Mutating a minibinder against a bacterial antibiotic biosynthesis monooxygenase

The starting design is a helical, 73-residue minibinder set against the helices and strands of a bacterial antibiotic biosynthesis monooxygenase.

Target sequence: MTESSPSSHRVYRLDKFIVPIGVREEFLAKVKSAHQLLRNQPGFIQDFLLEQPLPDETVQIATLVEWQDQQSIDNARNAVMAAHKSSGFNAQAFTERLGIKVEMGSYQPIAM

Starting binder: SDEKIAEKIVKLAKKYFGKYLQSNRSVLEEMFEDFVEENNMTAEELLEGLQTGDEETLKKLKKHIIIFFLFMS

The two are predicted to dock like this:
Amino acid sequence: MTESSPSSHRVYRLDKFIVPIGVREEFLAKVKSAHQLLRNQPGFIQDFLLEQPLPDETVQIATLVEWQDQQSIDNARNAVMAAHKSSGFNAQAFTERLGIKVEMGSYQPIAM
Amino acid sequence: SDEKIAEKIVKLAKKYFGKYLQSNRSVLEEMFEDFVEENNMTAEELLEGLQTGDEETLKKLKKHIIIFFLFMS
Repeated sequence: MTESSPSSHRVYRLDKFIVPIGVREEFLAKVKSAHQLLRNQPGFIQDFLLEQPLPDETVQIATLVEWQDQQSIDNARNAVMAAHKSSGFNAQAFTERLGIKVEMGSYQPIAM
Repeated sequence: SDEKIAEKIVKLAKKYFGKYLQSNRSVLEEMFEDFVEENNMTAEELLEGLQTGDEETLKKLKKHIIIFFLFMS
């Protein structure tokens, strides 16, 4: 087991989505597929997929990914962009078709 | 020149949306090329919008950045 980066350099990506219930399963299938790619990237540590119900037939989905450092995120973005070009995935079309609203976040740890 | 325009776009966009744009230069250039193509504009028009702080340009660009990088980390 190798620890190459102190926990103080960790970066947490927390994204929140408002998802119509009718497309919940399709949205989650894409998220799970995307996270499989992330899990293969150097510097990936762990991920969580979380939900809570919202009014008006919607659900909030939160995706949380713990990365070793910012460089790991930069490298992962390179790799995923190449995969999207290869597969033809278009995130803009996907989110517009499903009616998804997104809030993107990046966090650093606060010492406890 | 085209390279000078691209450099100015990256620099100015980082002033507005900095932490969203921590990626290598080639990824950022691809994202900006995708943006101008999607919005039927030129790089010069994007640069002008960033230089003047055009609200419609900034709103469209912010949304595009968030969606472009979705699921990439």

The binder's tail, L70 to S73, reaches target F17, V31, W67 and V80. Just before it, helix 4 rests on target A91, Q92 and V102. Helix 2 covers target M81, and the preceding loop hydrogen-bonds to target R77 and N78. All structures and mutation effects here come from computational predictions of the interface, not from measurement.

1. What happens when the binder takes E38N and F71L? Predicted affinity decreases sharply, and no reliable bound arrangement emerges. Binder E38, in helix 2, only grazes target Q92, whereas F71 nestles among target F17, F27, V31, F89 and F94. Leucine may fill that aromatic pocket poorly with the rest of the tail as it is.

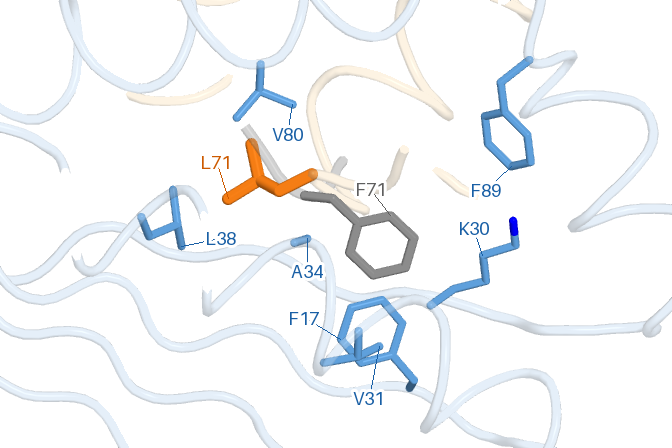
Binder F71L, with the old side chain gray and the new one orange, among blue target residues including F17, V31 and F89. These views use one predicted model apiece and draw its polar contacts as dashes; the text follows the consensus of the predictions, so the two can differ.

2. How does the starting design respond to N24L and I67W? Its predicted affinity decreases. Loop residue 24 trades a hydrogen bond to target N78 for a backbone bond to target D74. The tryptophan in helix 4 reaches target V102, but binder I66 loses that contact and binder S23 loses its bond to target R77, suggesting that the new residues disturb their neighbours.

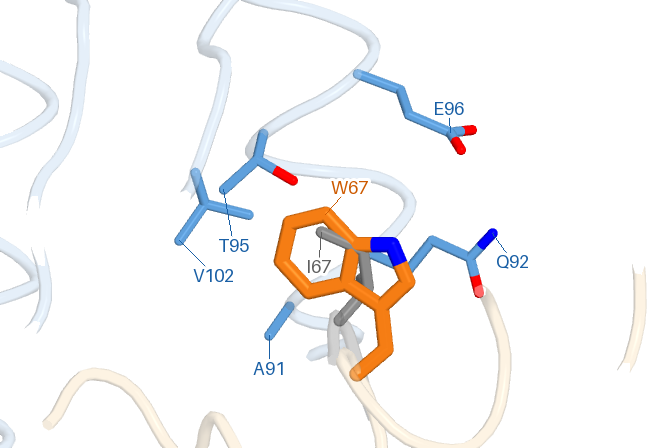
Binder I67W beside target A91, Q92, T95 and V102.

3. What if V27I, in helix 2, accompanies E38N and F71L? The result is a large decrease in predicted affinity. Binder V27 originally lies against target N78 and M81, but the variant's placement is too uncertain to show what isoleucine does there. The loss of the ring at binder position 71 remains a suspect.

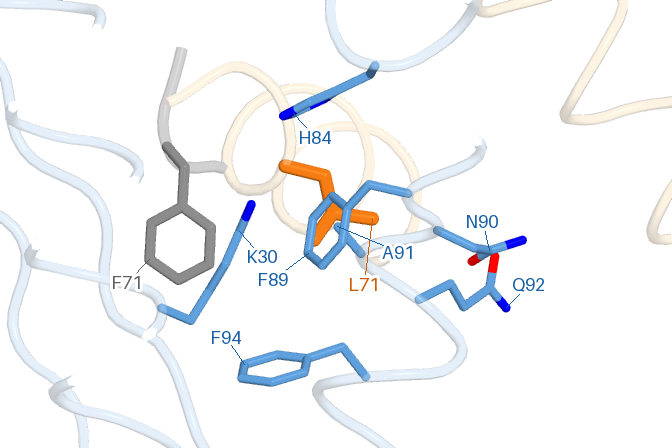
Binder F71L, with the variant laid onto the earlier pose, near target K30, H84, F89 and F94.

4. Where do Y20T, S23D and E38L lead? Predicted affinity falls steeply, leaving no trustworthy model of the complex. In the running best, binder Y20 in helix 1 touches target M104, and both it and binder S23 hydrogen-bond to target R77. Aspartate might be repelled by nearby target D74, though any of these mutations could contribute.

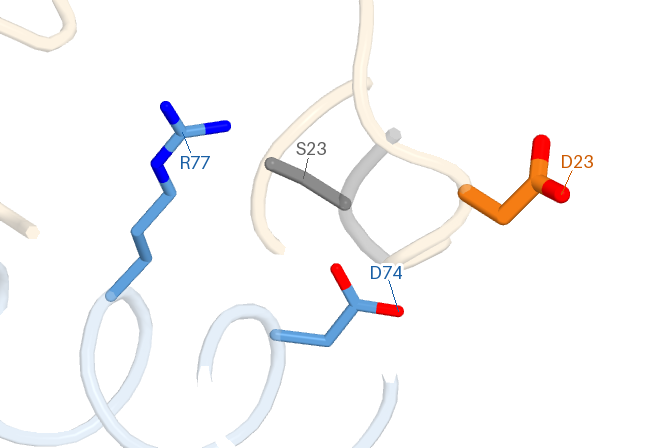
Binder S23D beside target D74 and R77.

5. What do N24P and M72L do together? They greatly decrease predicted affinity, and the binder cannot be placed reliably. Proline lacks the amide with which binder N24 can bond to target N78, and it constrains the loop. In the tail, branched leucine may fit target R77, V80, M81 and H84 less easily than flexible methionine.

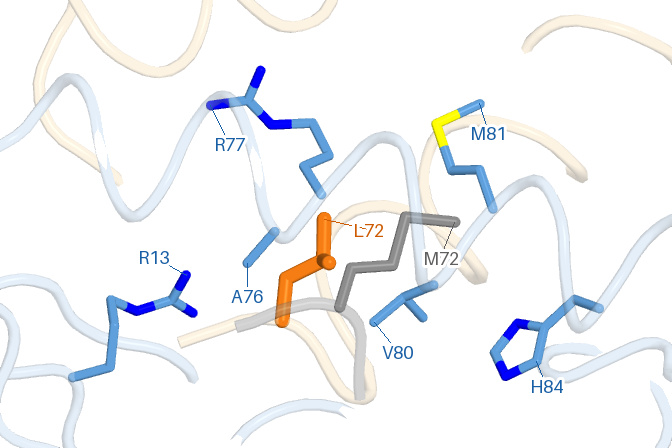
Binder M72L near target R77, V80, M81 and H84.

6. How do V27I and E38N fare as a pair? Predicted affinity increases, making this the running best. The larger I27 keeps target N78 and M81 and adds target D74, to which binder S23 and N24 now hydrogen-bond. Binder N38 makes no lasting contact. Variant 3 differs only by F71L, so that mutation accounts for its collapse in this setting.

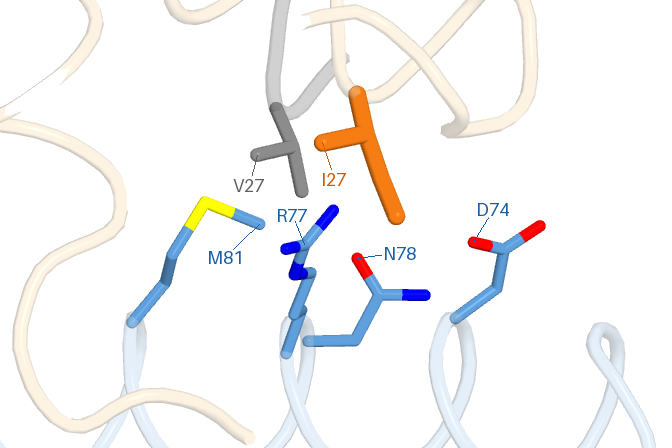
Binder V27I against target D74, R77, N78 and M81.

7. What comes of adding E30Y and S73G? Predicted affinity increases, and both are carried forward. In helix 2, tyrosine stays on target M81 but gives up the salt bridge to target K85. The terminal glycine bonds through its backbone to target R13 and W67, while binder Q22 and M72 gain backbone bonds to target R77. These may outweigh the lost side-chain contacts.

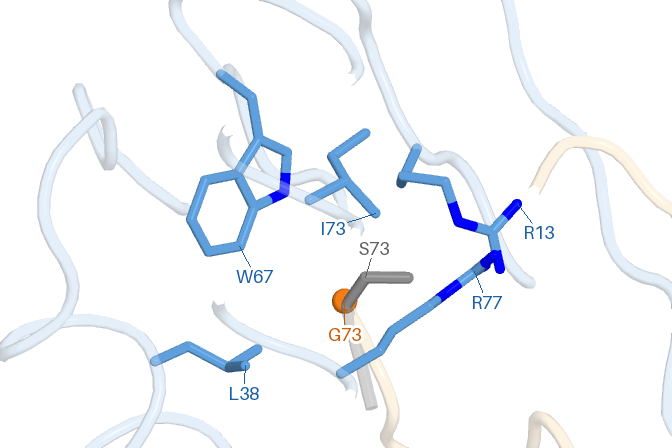
Binder S73G near target R13, W67, I73 and R77.

8. Which way do Y20M and N24R move the new running best? Toward much lower predicted affinity. Methionine fails to keep the tyrosine's contact with target M104. Arginine bonds to target N75 instead of D74, despite the latter's opposite charge, and binder S23 and I27 also let go of target D74.

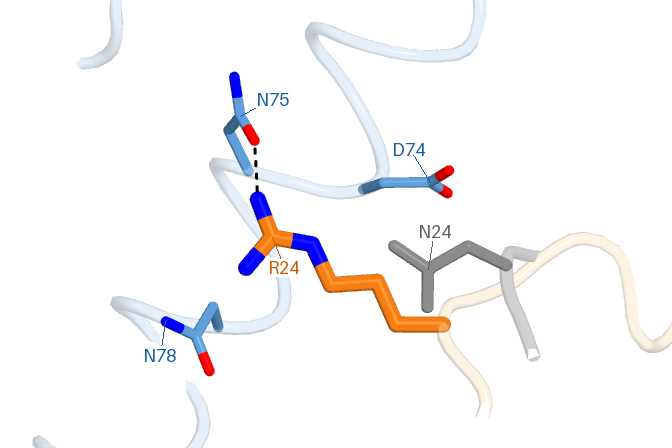
Binder N24R beside target D74, N75 and N78.

9. What is the effect of K19L, Y30W and L70W? Predicted affinity decreases greatly, with no dependable docking. Beforehand, binder K19 only brushes target M104, binder Y30 covers target M81, and binder L70 fits against target F17, V102 and M104. Tryptophan could crowd the tail against these strands, but its effect is not isolated.

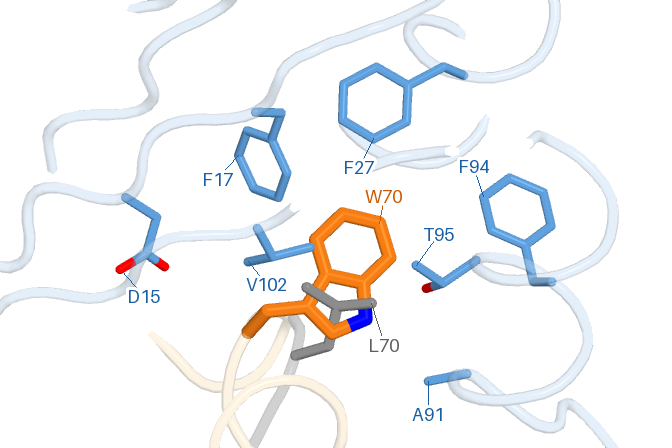
Binder L70W among target residues including D15, F17, F94 and V102.

10. What about the aromatic pair N24W and F69Y? A steep decrease in predicted affinity follows. Tryptophan lies on target N78 instead of bonding to target D74, and binder Q22 loses its backbone bonds. In helix 4, tyrosine keeps target R77 but leaves target M104, as does binder Y20. New contacts elsewhere apparently do not compensate.

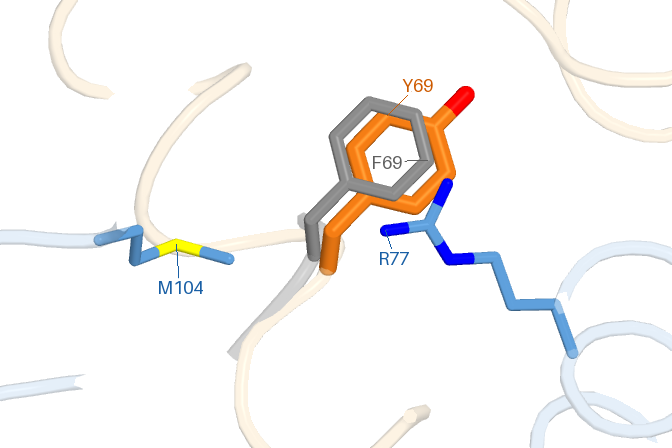
Binder F69Y with target R77 and M104.

11. How do Q22E, S23E and G73S play out? Predicted affinity drops sharply. Both loop positions lose their hydrogen bonds, and binder E22 sits close to the likewise negative target D74. Serine restores the tail's original contacts with target W67 and I73, so the acidic loop is the likelier cause.

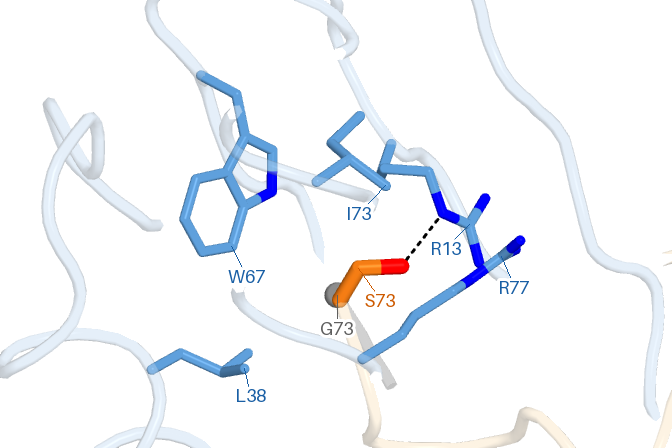
Binder G73S near target R13, W67, I73 and R77.

12. What follows from N24R, F71Y and G73Y? Predicted affinity decreases heavily, and the binder's position becomes uncertain. Arginine replaces the binder asparagine that rests on target D74. One tyrosine brings a hydroxyl to a largely nonpolar pocket, and the other adds bulk where glycine meets target R13 and W67. Any of these could upset the fit.

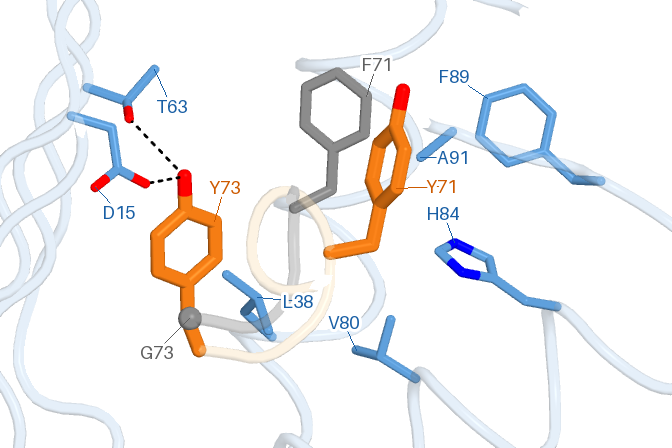
Binder F71Y and G73Y near target D15, L38, H84 and F89.

13. And if the tail takes L70A, F71L and G73S? Predicted affinity increases, and this becomes the running best. Binder A70 keeps only target F17, and binder L71 only target F17 and V31. Serine hydrogen-bonds to target R13, R77 and W67, while binder N38 gains a bond to target N90 and binder H64 settles against target Q92. The smaller residues may let the tail reseat, which would explain why F71L is tolerated here but not beside binder L70.

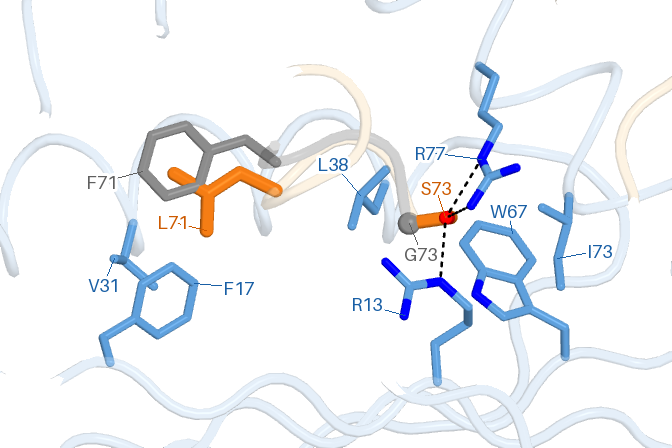
Binder F71L and G73S with target R13, F17, V31, W67 and R77.

14. What do I27L, L71D and S73Y bring? A large decrease in predicted affinity. The tail rearranges: aspartate forms a salt bridge with target R77, and tyrosine abandons target R13 and W67 to take over target F17 and V31. Binder residue 27 shifts from target N78 to R77. A charge at binder position 71 probably suits the nonpolar pocket poorly.

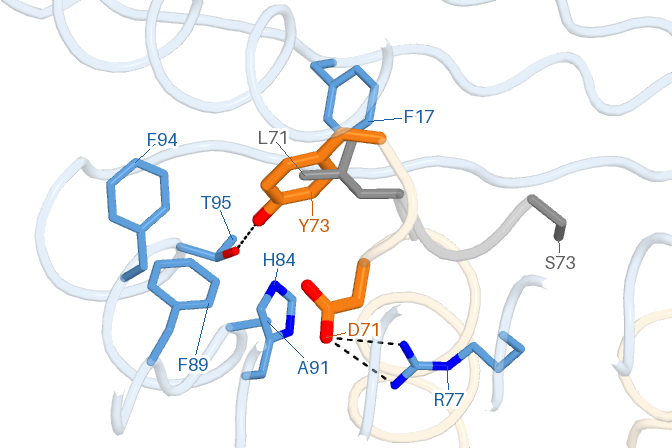
Binder S73Y and L71D, with the old binder laid onto the new pose, near target F17, R77, H84 and A91.

15. How does the running best take H64S, I66H and M72Y? Predicted affinity decreases. In helix 4, serine keeps the hydrogen bonds to target Q92 but not the packing, and the new histidine trades target V102 for a bond to the backbone of target M104. Tyrosine leaves target R77 and V80 for H84 and A91, perhaps pulling on the tail, since binder S73 loses target W67.

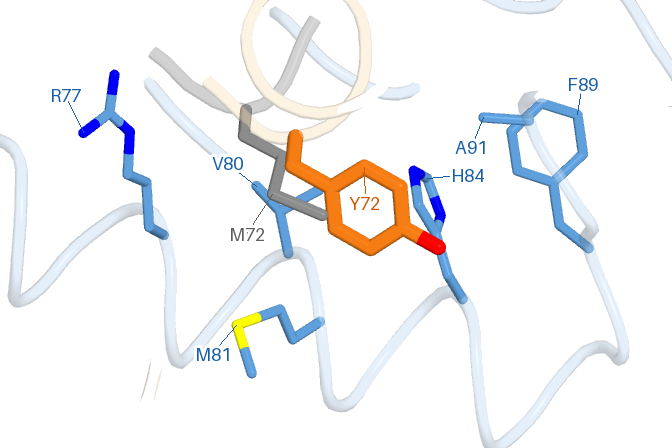
Binder M72Y among target R77, V80, M81, H84 and A91.

16. What changes with Y20W and I67V? Predicted affinity goes down. Tryptophan still touches target M104, while the shorter valine exchanges target Q92 for V102. Binder S23, N24 and I27 all lose contacts with target D74, an indirect effect that may matter more than the local ones.

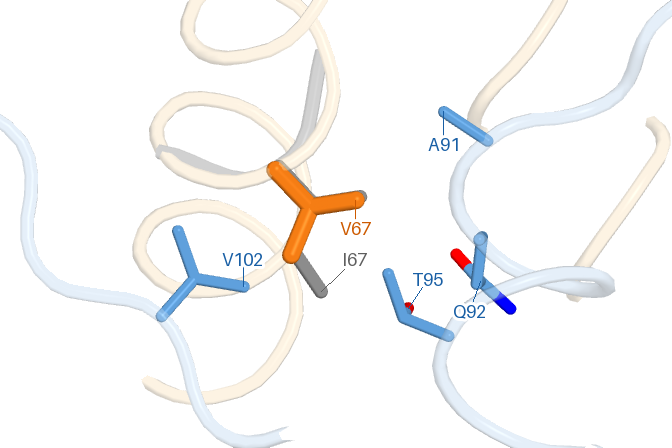
Binder I67V beside target A91, Q92, T95 and V102.

17. Where do S23N, I27M and F68D leave the design? With greatly decreased predicted affinity. Asparagine loses serine's bonds to target D74 and R77, and methionine retains only target M81. Aspartate in helix 4 bonds to target Q92 instead of covering target M81, whose nonpolar side chain probably suits phenylalanine better.

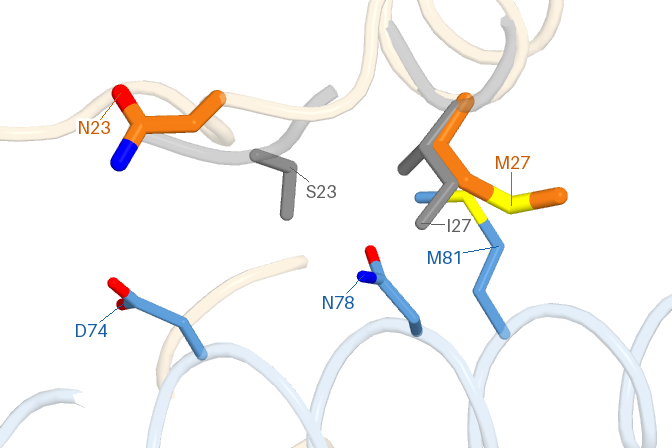
Binder I27M and S23N, with the old binder laid onto the new pose, near target D74, N78 and M81.

The best design overall is variant 13, which differs from the start by V27I, E30Y, E38N, L70A and F71L. Its predicted affinity is far higher than the starting design's, and its interface is modelled with confidence.

Final binder: SDEKIAEKIVKLAKKYFGKYLQSNRSILEYMFEDFVENNNMTAEELLEGLQTGDEETLKKLKKHIIIFFALMS

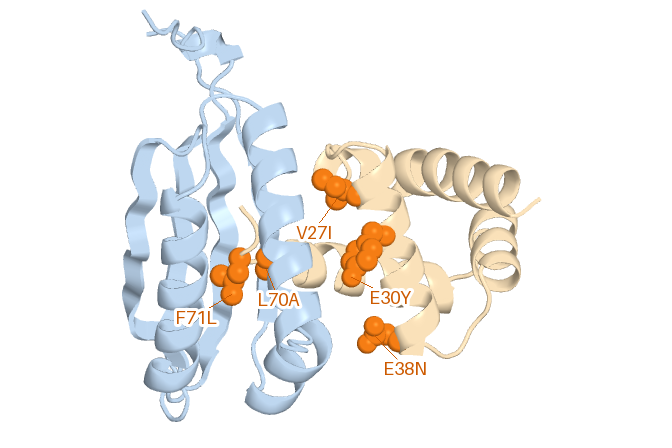
The final complex, with the target pale blue, the binder pale orange and side chains that differ from the start as orange spheres.

The predictions favor a compact binder tail: alanine at 70 paired with leucine at 71 toward target F17 and V31, methionine at 72 along target V80 and M81, and serine or glycine at 73 to hydrogen-bond with target R13 and W67. They also favor small, neutral, polar residues at binder positions 23 and 24, beside target D74 and R77. Hydrophobic and aromatic side chains carry much of the rest, with binder I27, Y30 and F68 around target M81, binder Y20, I66 and F69 on target M104, and binder I67 joining H64 at target Q92.

Because the mutations come in groups, the warnings are tentative. The predictions disfavor acidic residues in the binder's loop or at positions 68 and 71, bulky replacements at 24 or in the tail, and shrinking F71 while leaving the rest of the tail unchanged.